A tryptophan on a helix, near a pair of loop prolines, was the most distinctive residue of this site. The target was a type II toxin-antitoxin system death-on-curing family toxin from an Acidimicrobiales bacterium, and the binder was an 84-residue helical minibinder.

Target sequence: MTTTSTPTSSTKAAVLTCRLAWNHPLPDGNKRAAWAALIMFLDLNGYEWEPDPPQVDDAETAMLAVAAGDVDEAWLASWLRERTRQIGQPHSG

Starting binder: QSEEEERRKFVEFLAKFFGLSPERADRIYDRQMSFFEDAKEFEEFKDIVDQFDKFLKTGKFFELSKPAKSFLKALSTAKDFANQ

Every structure and binding verdict here came from computation, not from experiment. Each round mutated the best design so far, and mutations were carried forward only where stated.

## Round 1: Leu20Ile and Ala78Gly

As I read the prediction, Leu20Ile with Ala78Gly was a large loss for binding. Ala78, on binder helix 4, had nestled against target Ala37, Met40 and Phe41, while binder loop residue Leu20 only grazed the target. The variant could not be placed reliably. Glycine may have removed packing and loosened the helix.

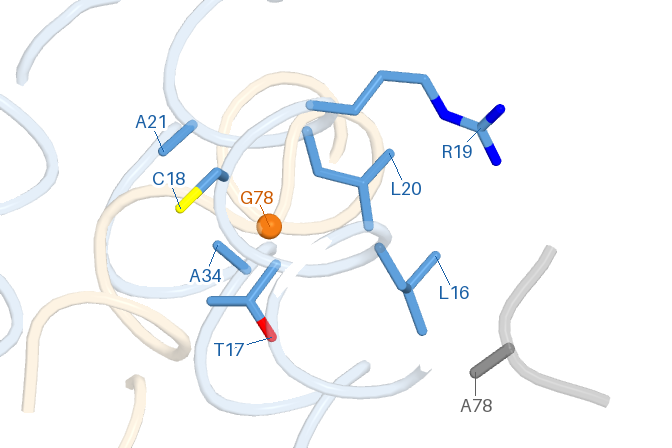
Ala78Gly laid onto the earlier pose, with the old side chain gray, the new one orange and target residues, including Leu16 and Leu20, blue. The close-ups each come from a single predicted structure, whose polar contacts are dashed; some don't hold up in repeat predictions, and the text doesn't count them.

## Round 2: Leu20Glu and Leu75Ala

It seemed that Leu20Glu with Leu75Ala left predicted affinity far lower. Leu75, on binder helix 4, had covered target Ala36 and Met40, and no trustworthy complex emerged for the variant. Either shrinking that cover or putting a charge near the same nonpolar patch could have been responsible.

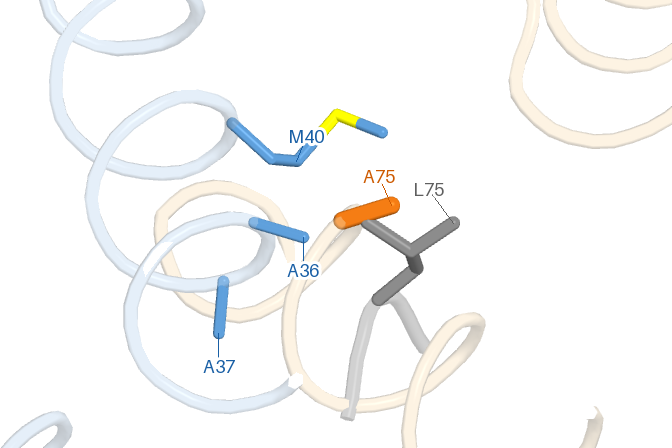
Leu75Ala laid onto the earlier pose, with target Ala36, Ala37 and Met40.

## Round 3: Ser70Ile and Ala78Val

The short version for Ser70Ile with Ala78Val: much worse predicted binding. On binder helix 4, Ile70 reached target Leu26, where serine had only brushed target Ala33. Val78 kept alanine's partners, but binder Lys79 lost target Leu44. A branched side chain at 78 may have wedged the helix away, though neither mutation was tested alone.

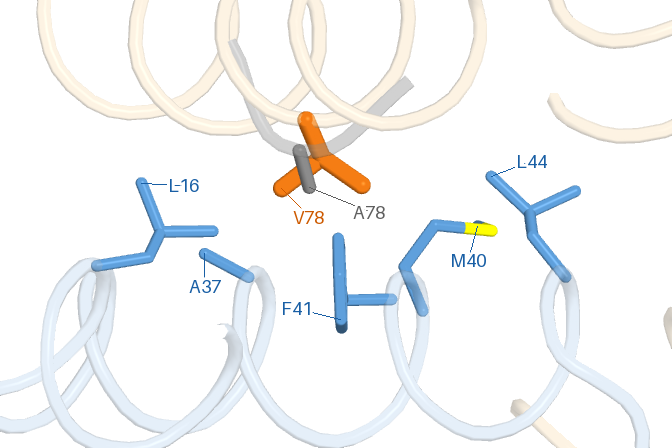
Ala78Val among target Ala37, Met40, Phe41 and Leu44.

## Round 4: Ser34Val

For the Ser34Val variant, the modelled interface bound better. Serine, on binder helix 2, had touched only target Pro54, whereas valine also met target Trp35 and Val56. A small nonpolar side chain probably suited these greasy neighbours better than a hydroxyl. Elsewhere, binder Glu41 gained a salt bridge to target Arg32, and binder Arg31 lost one to target Asp43. Val34 was carried forward.

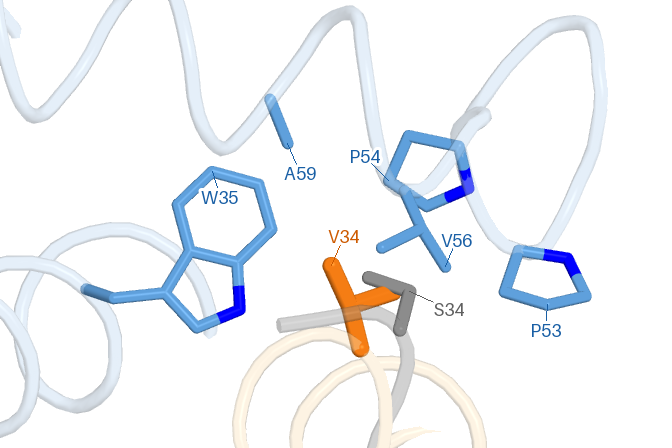
Ser34Val beside target Trp35, Pro54 and Val56.

## Round 5: Asp30Ile and Ala82Leu

With Asp30Ile and Ala82Leu in place, the binder was predicted to underperform the best design so far. Ile30, on helix 2, rested on target Pro53, which aspartate had hardly reached. Leu82, on helix 4, met target Phe41 and Leu44 just as alanine had. These contacts did not explain the decline.

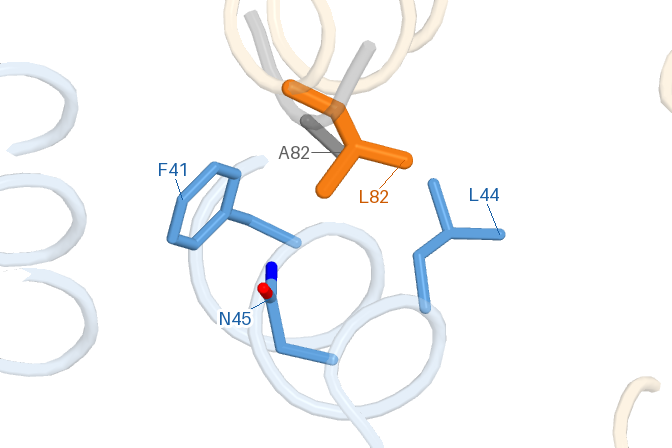
Ala82Leu with target Phe41, Leu44 and Asn45.

## Round 6: Val34Met

Val34Met was expected to leave the binder less able to bind the target. Methionine touched the same target residues as valine: Trp35, Pro54 and Val56. The difference presumably lay in shape, with a long, flexible chain costing more to hold still while finding no new partner.

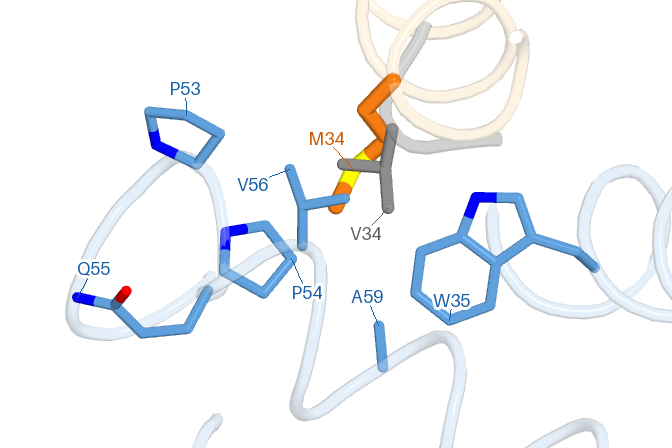
Val34Met next to target Trp35, Pro54 and Val56.

## Round 7: Leu20Ile and Lys69Arg

To my eye, Leu20Ile with Lys69Arg was a non-event for predicted binding. Ile20 lay against target Met40, as leucine by then did. On binder helix 4, Lys69 had skimmed target Leu26, and arginine found no lasting partner. Tolerance of Ile20 here pointed to Gly78 as the likelier problem in round 1.

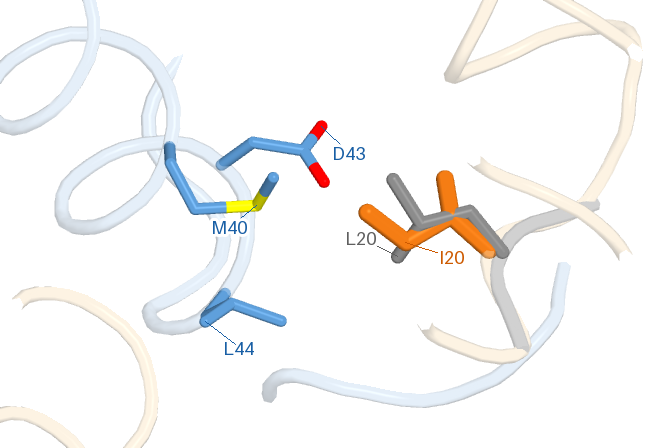
Leu20Ile near target Met40, Asp43 and Leu44.

## Round 8: Ala74Glu

Ala74Glu appeared to leave computed affinity much lower. Alanine, on binder helix 4, had sat against target Ala33, and with glutamate the binder had no dependable placement. Such a close, nonpolar contact probably offered neither room for a longer side chain nor compensation for burying its charge.

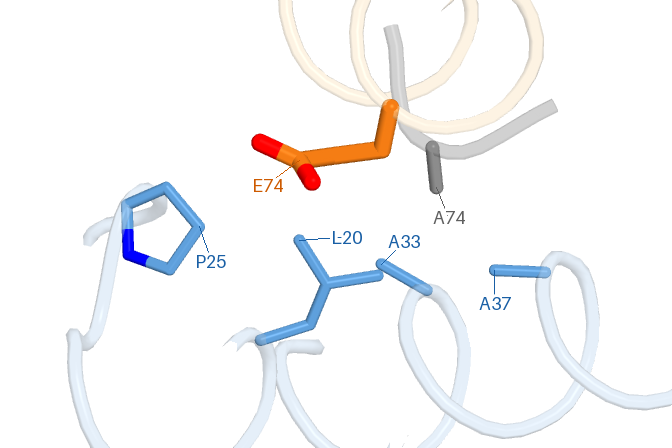
Ala74Glu with target Leu20, Pro25, Ala33 and Ala37.

## Round 9: Thr77Phe and Phe81Tyr

In brief, the prediction for Thr77Phe with Phe81Tyr was no real change. On binder helix 4, Phe77 leaned on target Leu16, which threonine had scarcely touched. Tyr81 kept the old ring's contacts with target Lys12, Leu16 and Phe41. This end of the helix seemed to accept extra bulk without rewarding it.

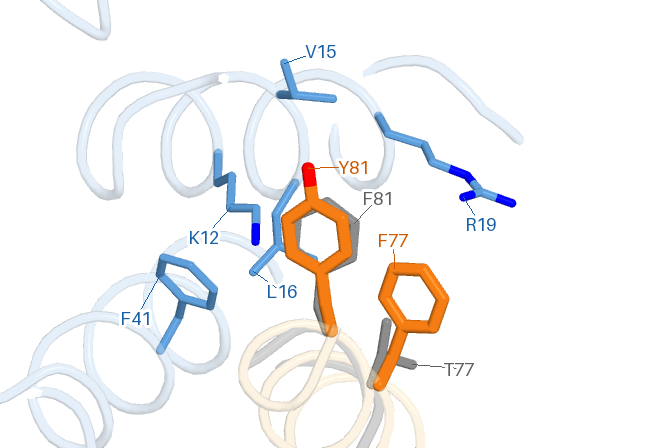
Thr77Phe and Phe81Tyr beside target Lys12, Leu16 and Phe41.

## Round 10: Phe35Thr

For the Phe35Thr variant, the modelled interface bound far worse. Phenylalanine, on binder helix 2, had filled a pocket formed by target Trp35, Ala59, Glu60 and Met63. Threonine kept only a faint touch on the tryptophan, so the short, polar side chain probably left the pocket largely empty.

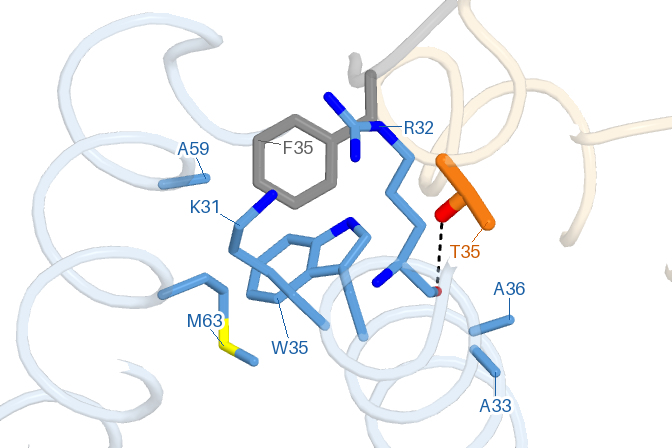
Phe35Thr with target Trp35, Ala59 and Met63.

## Round 11: Val34Tyr and Ala74Met

Carrying Val34Tyr and Ala74Met, the binder was predicted to fall short of the best design so far. Tyr34 hydrogen-bonded to target Asp52 and lay along target Pro53 and Pro54, but gave up target Trp35 and Val56. Met74 kept target Ala33 and added target Leu20 and His24. Losing valine's fit or crowding position 74 may have outweighed the additions.

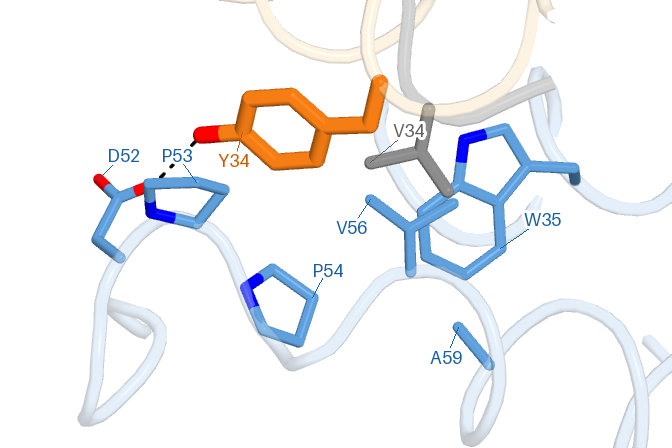
Val34Tyr among target Trp35, Asp52, Pro53 and Pro54.

## Round 12: Glu44Arg and Leu75Val

Glu44Arg with Leu75Val was computed to leave the binder much less able to bind. Glu44, on binder helix 3, had formed a salt bridge with target Arg32, and arginine put like charges together instead. Val75 hardly reached target Ala36 and Met40, which leucine had covered. Repulsion and lost packing were both plausible causes.

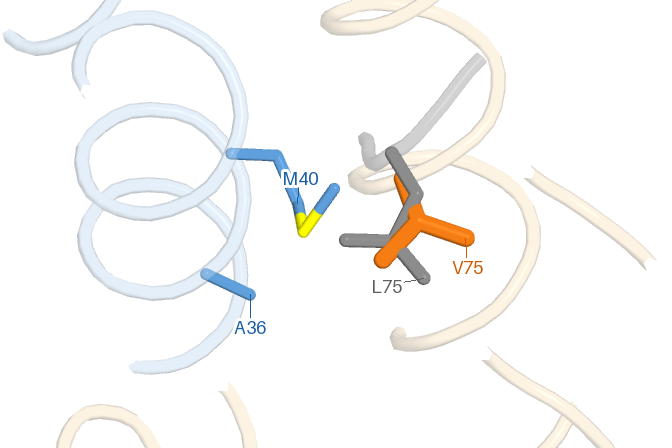
Leu75Val opposite target Ala36 and Met40.

## Round 13: Glu37Leu and Leu75Gln

I took Glu37Leu with Leu75Gln as a heavy loss for predicted binding. Binder loop residue Glu37 had rested on target Val56, but the variant gave no reliable complex to inspect. A polar amide facing target Ala36 and Met40 was a reasonable suspect, since rounds 2 and 12 had also replaced binder Leu75 and fared badly.

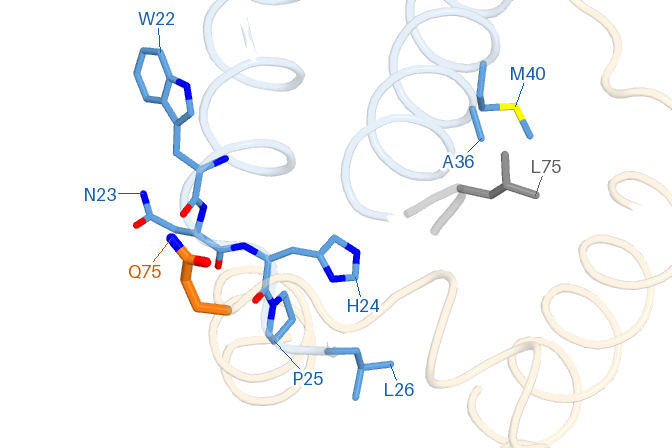
Leu75Gln laid onto the earlier pose, with target His24, Leu26, Ala36 and Met40.

## Round 14: Ser70Thr

Ser70Thr seemed to leave predicted affinity about where it was. Serine by then lay against target Leu26, and threonine did the same. Both are small and carry a hydroxyl, and the extra methyl group apparently added little.

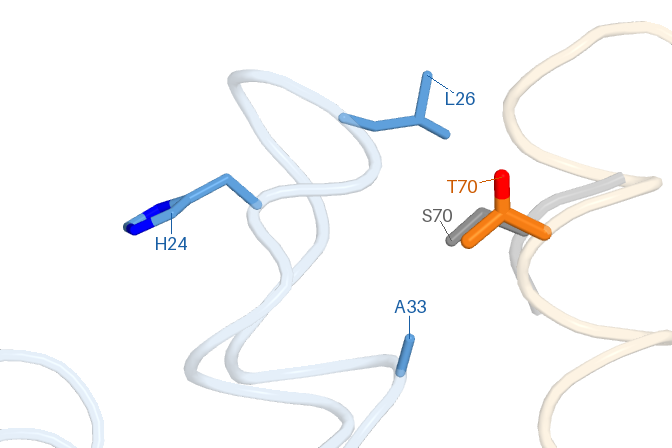
Ser70Thr near target His24, Leu26 and Ala33.

## Round 15: Phe35Leu

The short version for Phe35Leu: better predicted binding. Leucine retained target Trp35, Ala59, Glu60 and Met63, and added both packing and a backbone hydrogen bond with target Arg32. The pocket seemed to need nonpolar bulk but not a ring, and leucine may have let the helix settle closer. Leu35 was kept alongside Val34.

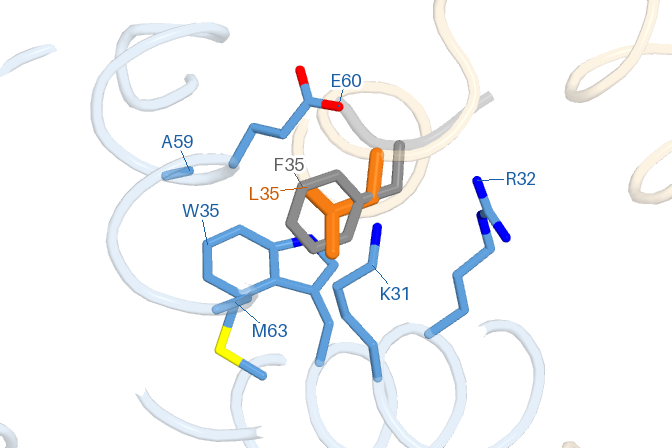
Phe35Leu among target Arg32, Trp35, Ala59, Glu60 and Met63.

## Round 16: Gln32Ile and Lys66Leu

For the variant with Gln32Ile and Lys66Leu, the computed interface bound better. Ile32, on binder helix 2, kept glutamine's packing against target Ala36 and Ile39, trading a hydrogen bond to that alanine's backbone for a backbone hydrogen bond with target Trp35. On helix 4, Leu66 had no stable contact, whereas lysine had touched target Leu26. Isoleucine plausibly suited its nonpolar surroundings, but the two effects were not separated. Both mutations were carried forward.

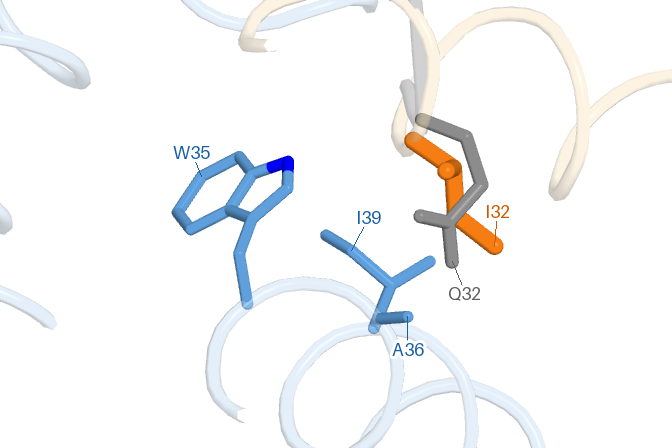
Gln32Ile beside target Trp35, Ala36 and Ile39.

## Round 17: Leu35Pro and Phe81Tyr

With Leu35Pro and Phe81Tyr in place, the binder was expected to trail the best design so far. Pro35 touched only target Trp35, losing the rest of the pocket and the backbone hydrogen bond. Tyr81 held target Leu16 and Phe41 but not Lys12. Since tyrosine had been tolerated in round 9, the short, helix-distorting proline was the likelier cause.

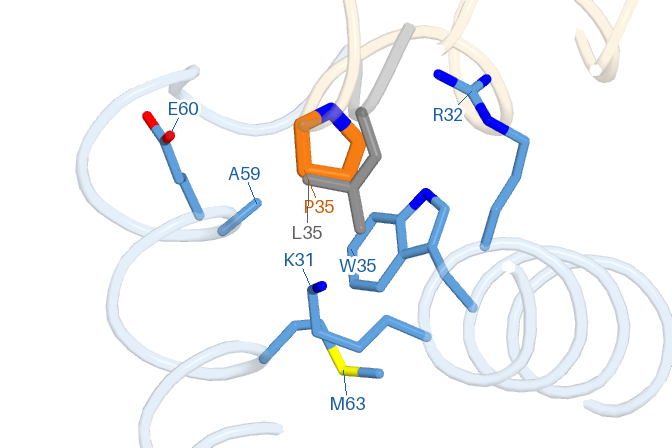
Leu35Pro with target Arg32, Trp35, Ala59 and Met63.

## Round 18: Asp30Arg

Asp30Arg was predicted to leave the binder about as able to bind as before. Aspartate had only brushed target Pro53, while arginine formed a salt bridge with target Asp52. Binder Arg27 meanwhile switched from target Glu48 to Asp43. The new ion pair may have been too exposed to water to add much.

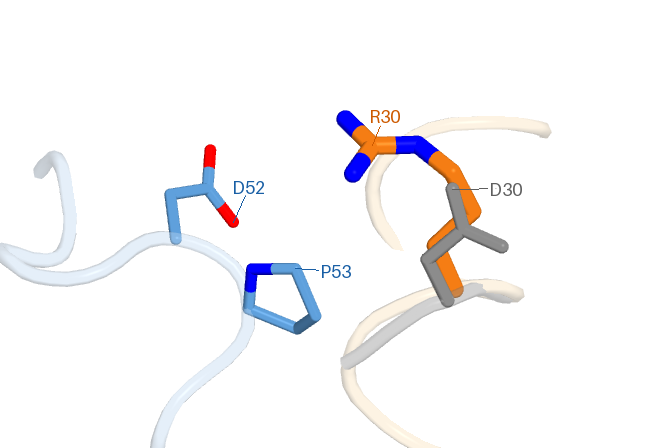
Asp30Arg next to target Asp52 and Pro53.

## Round 19: Phe36Tyr and Glu37Arg

As I saw it, Phe36Tyr with Glu37Arg was a gain for predicted binding. In the loop after binder helix 2, Tyr36 lay against target Arg32 as phenylalanine had. Arg37 kept target Val56 and added salt bridges to target Asp57 and Glu60. Matching this acidic patch was the likelier explanation, although neither mutation was tested alone. Both were kept.

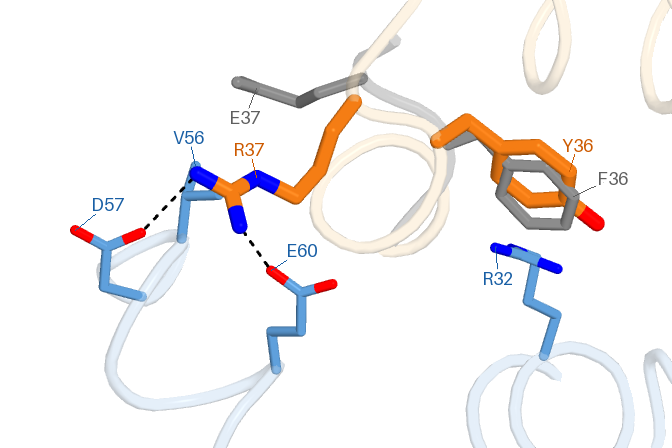
Phe36Tyr and Glu37Arg with target Arg32, Val56, Asp57 and Glu60.

## The final design

The best design overall carried Gln32Ile, Ser34Val, Phe35Leu, Phe36Tyr, Glu37Arg and Lys66Leu. It was predicted to bind far better than the start, with a confidently modelled interface.

Final binder: QSEEEERRKFVEFLAKFFGLSPERADRIYDRIMVLYRDAKEFEEFKDIVDQFDKFLKTGKFFELSLPAKSFLKALSTAKDFANQ

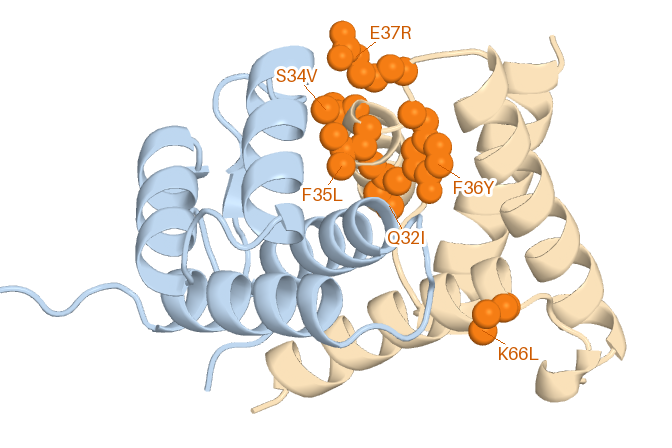
The whole final complex, with the target pale blue, the binder pale orange and side chains that differ from the start as orange spheres.

## What the target wanted

Around target Trp35, the predictions favored well-fitted aliphatic side chains on binder helix 2. Valine at 34 and leucine at 35 had the clearest support, each from a single mutation, while isoleucine at 32 came as part of a pair. Longer side chains at 34 and threonine or proline at 35 were disfavored.

On binder helix 4, which crossed target Ala33, Ala36, Ala37 and Met40, the predictions favored keeping alanine at 74 and 78 and leucine at 75. Every variant that altered one of these fared worse, though only Ala74Glu was tested alone. Extra contacts from binder positions 30 and 77 brought no evident benefit.

Around this core, the favored designs matched charges, with binder Arg37 facing target Asp57 and Glu60, and binder Glu44 facing target Arg32, although both positions were changed only in paired mutations. The things to avoid, by these predictions, were a positive charge beside that target arginine, polar or charged groups in the nonpolar core, and added bulk where an alanine already fitted.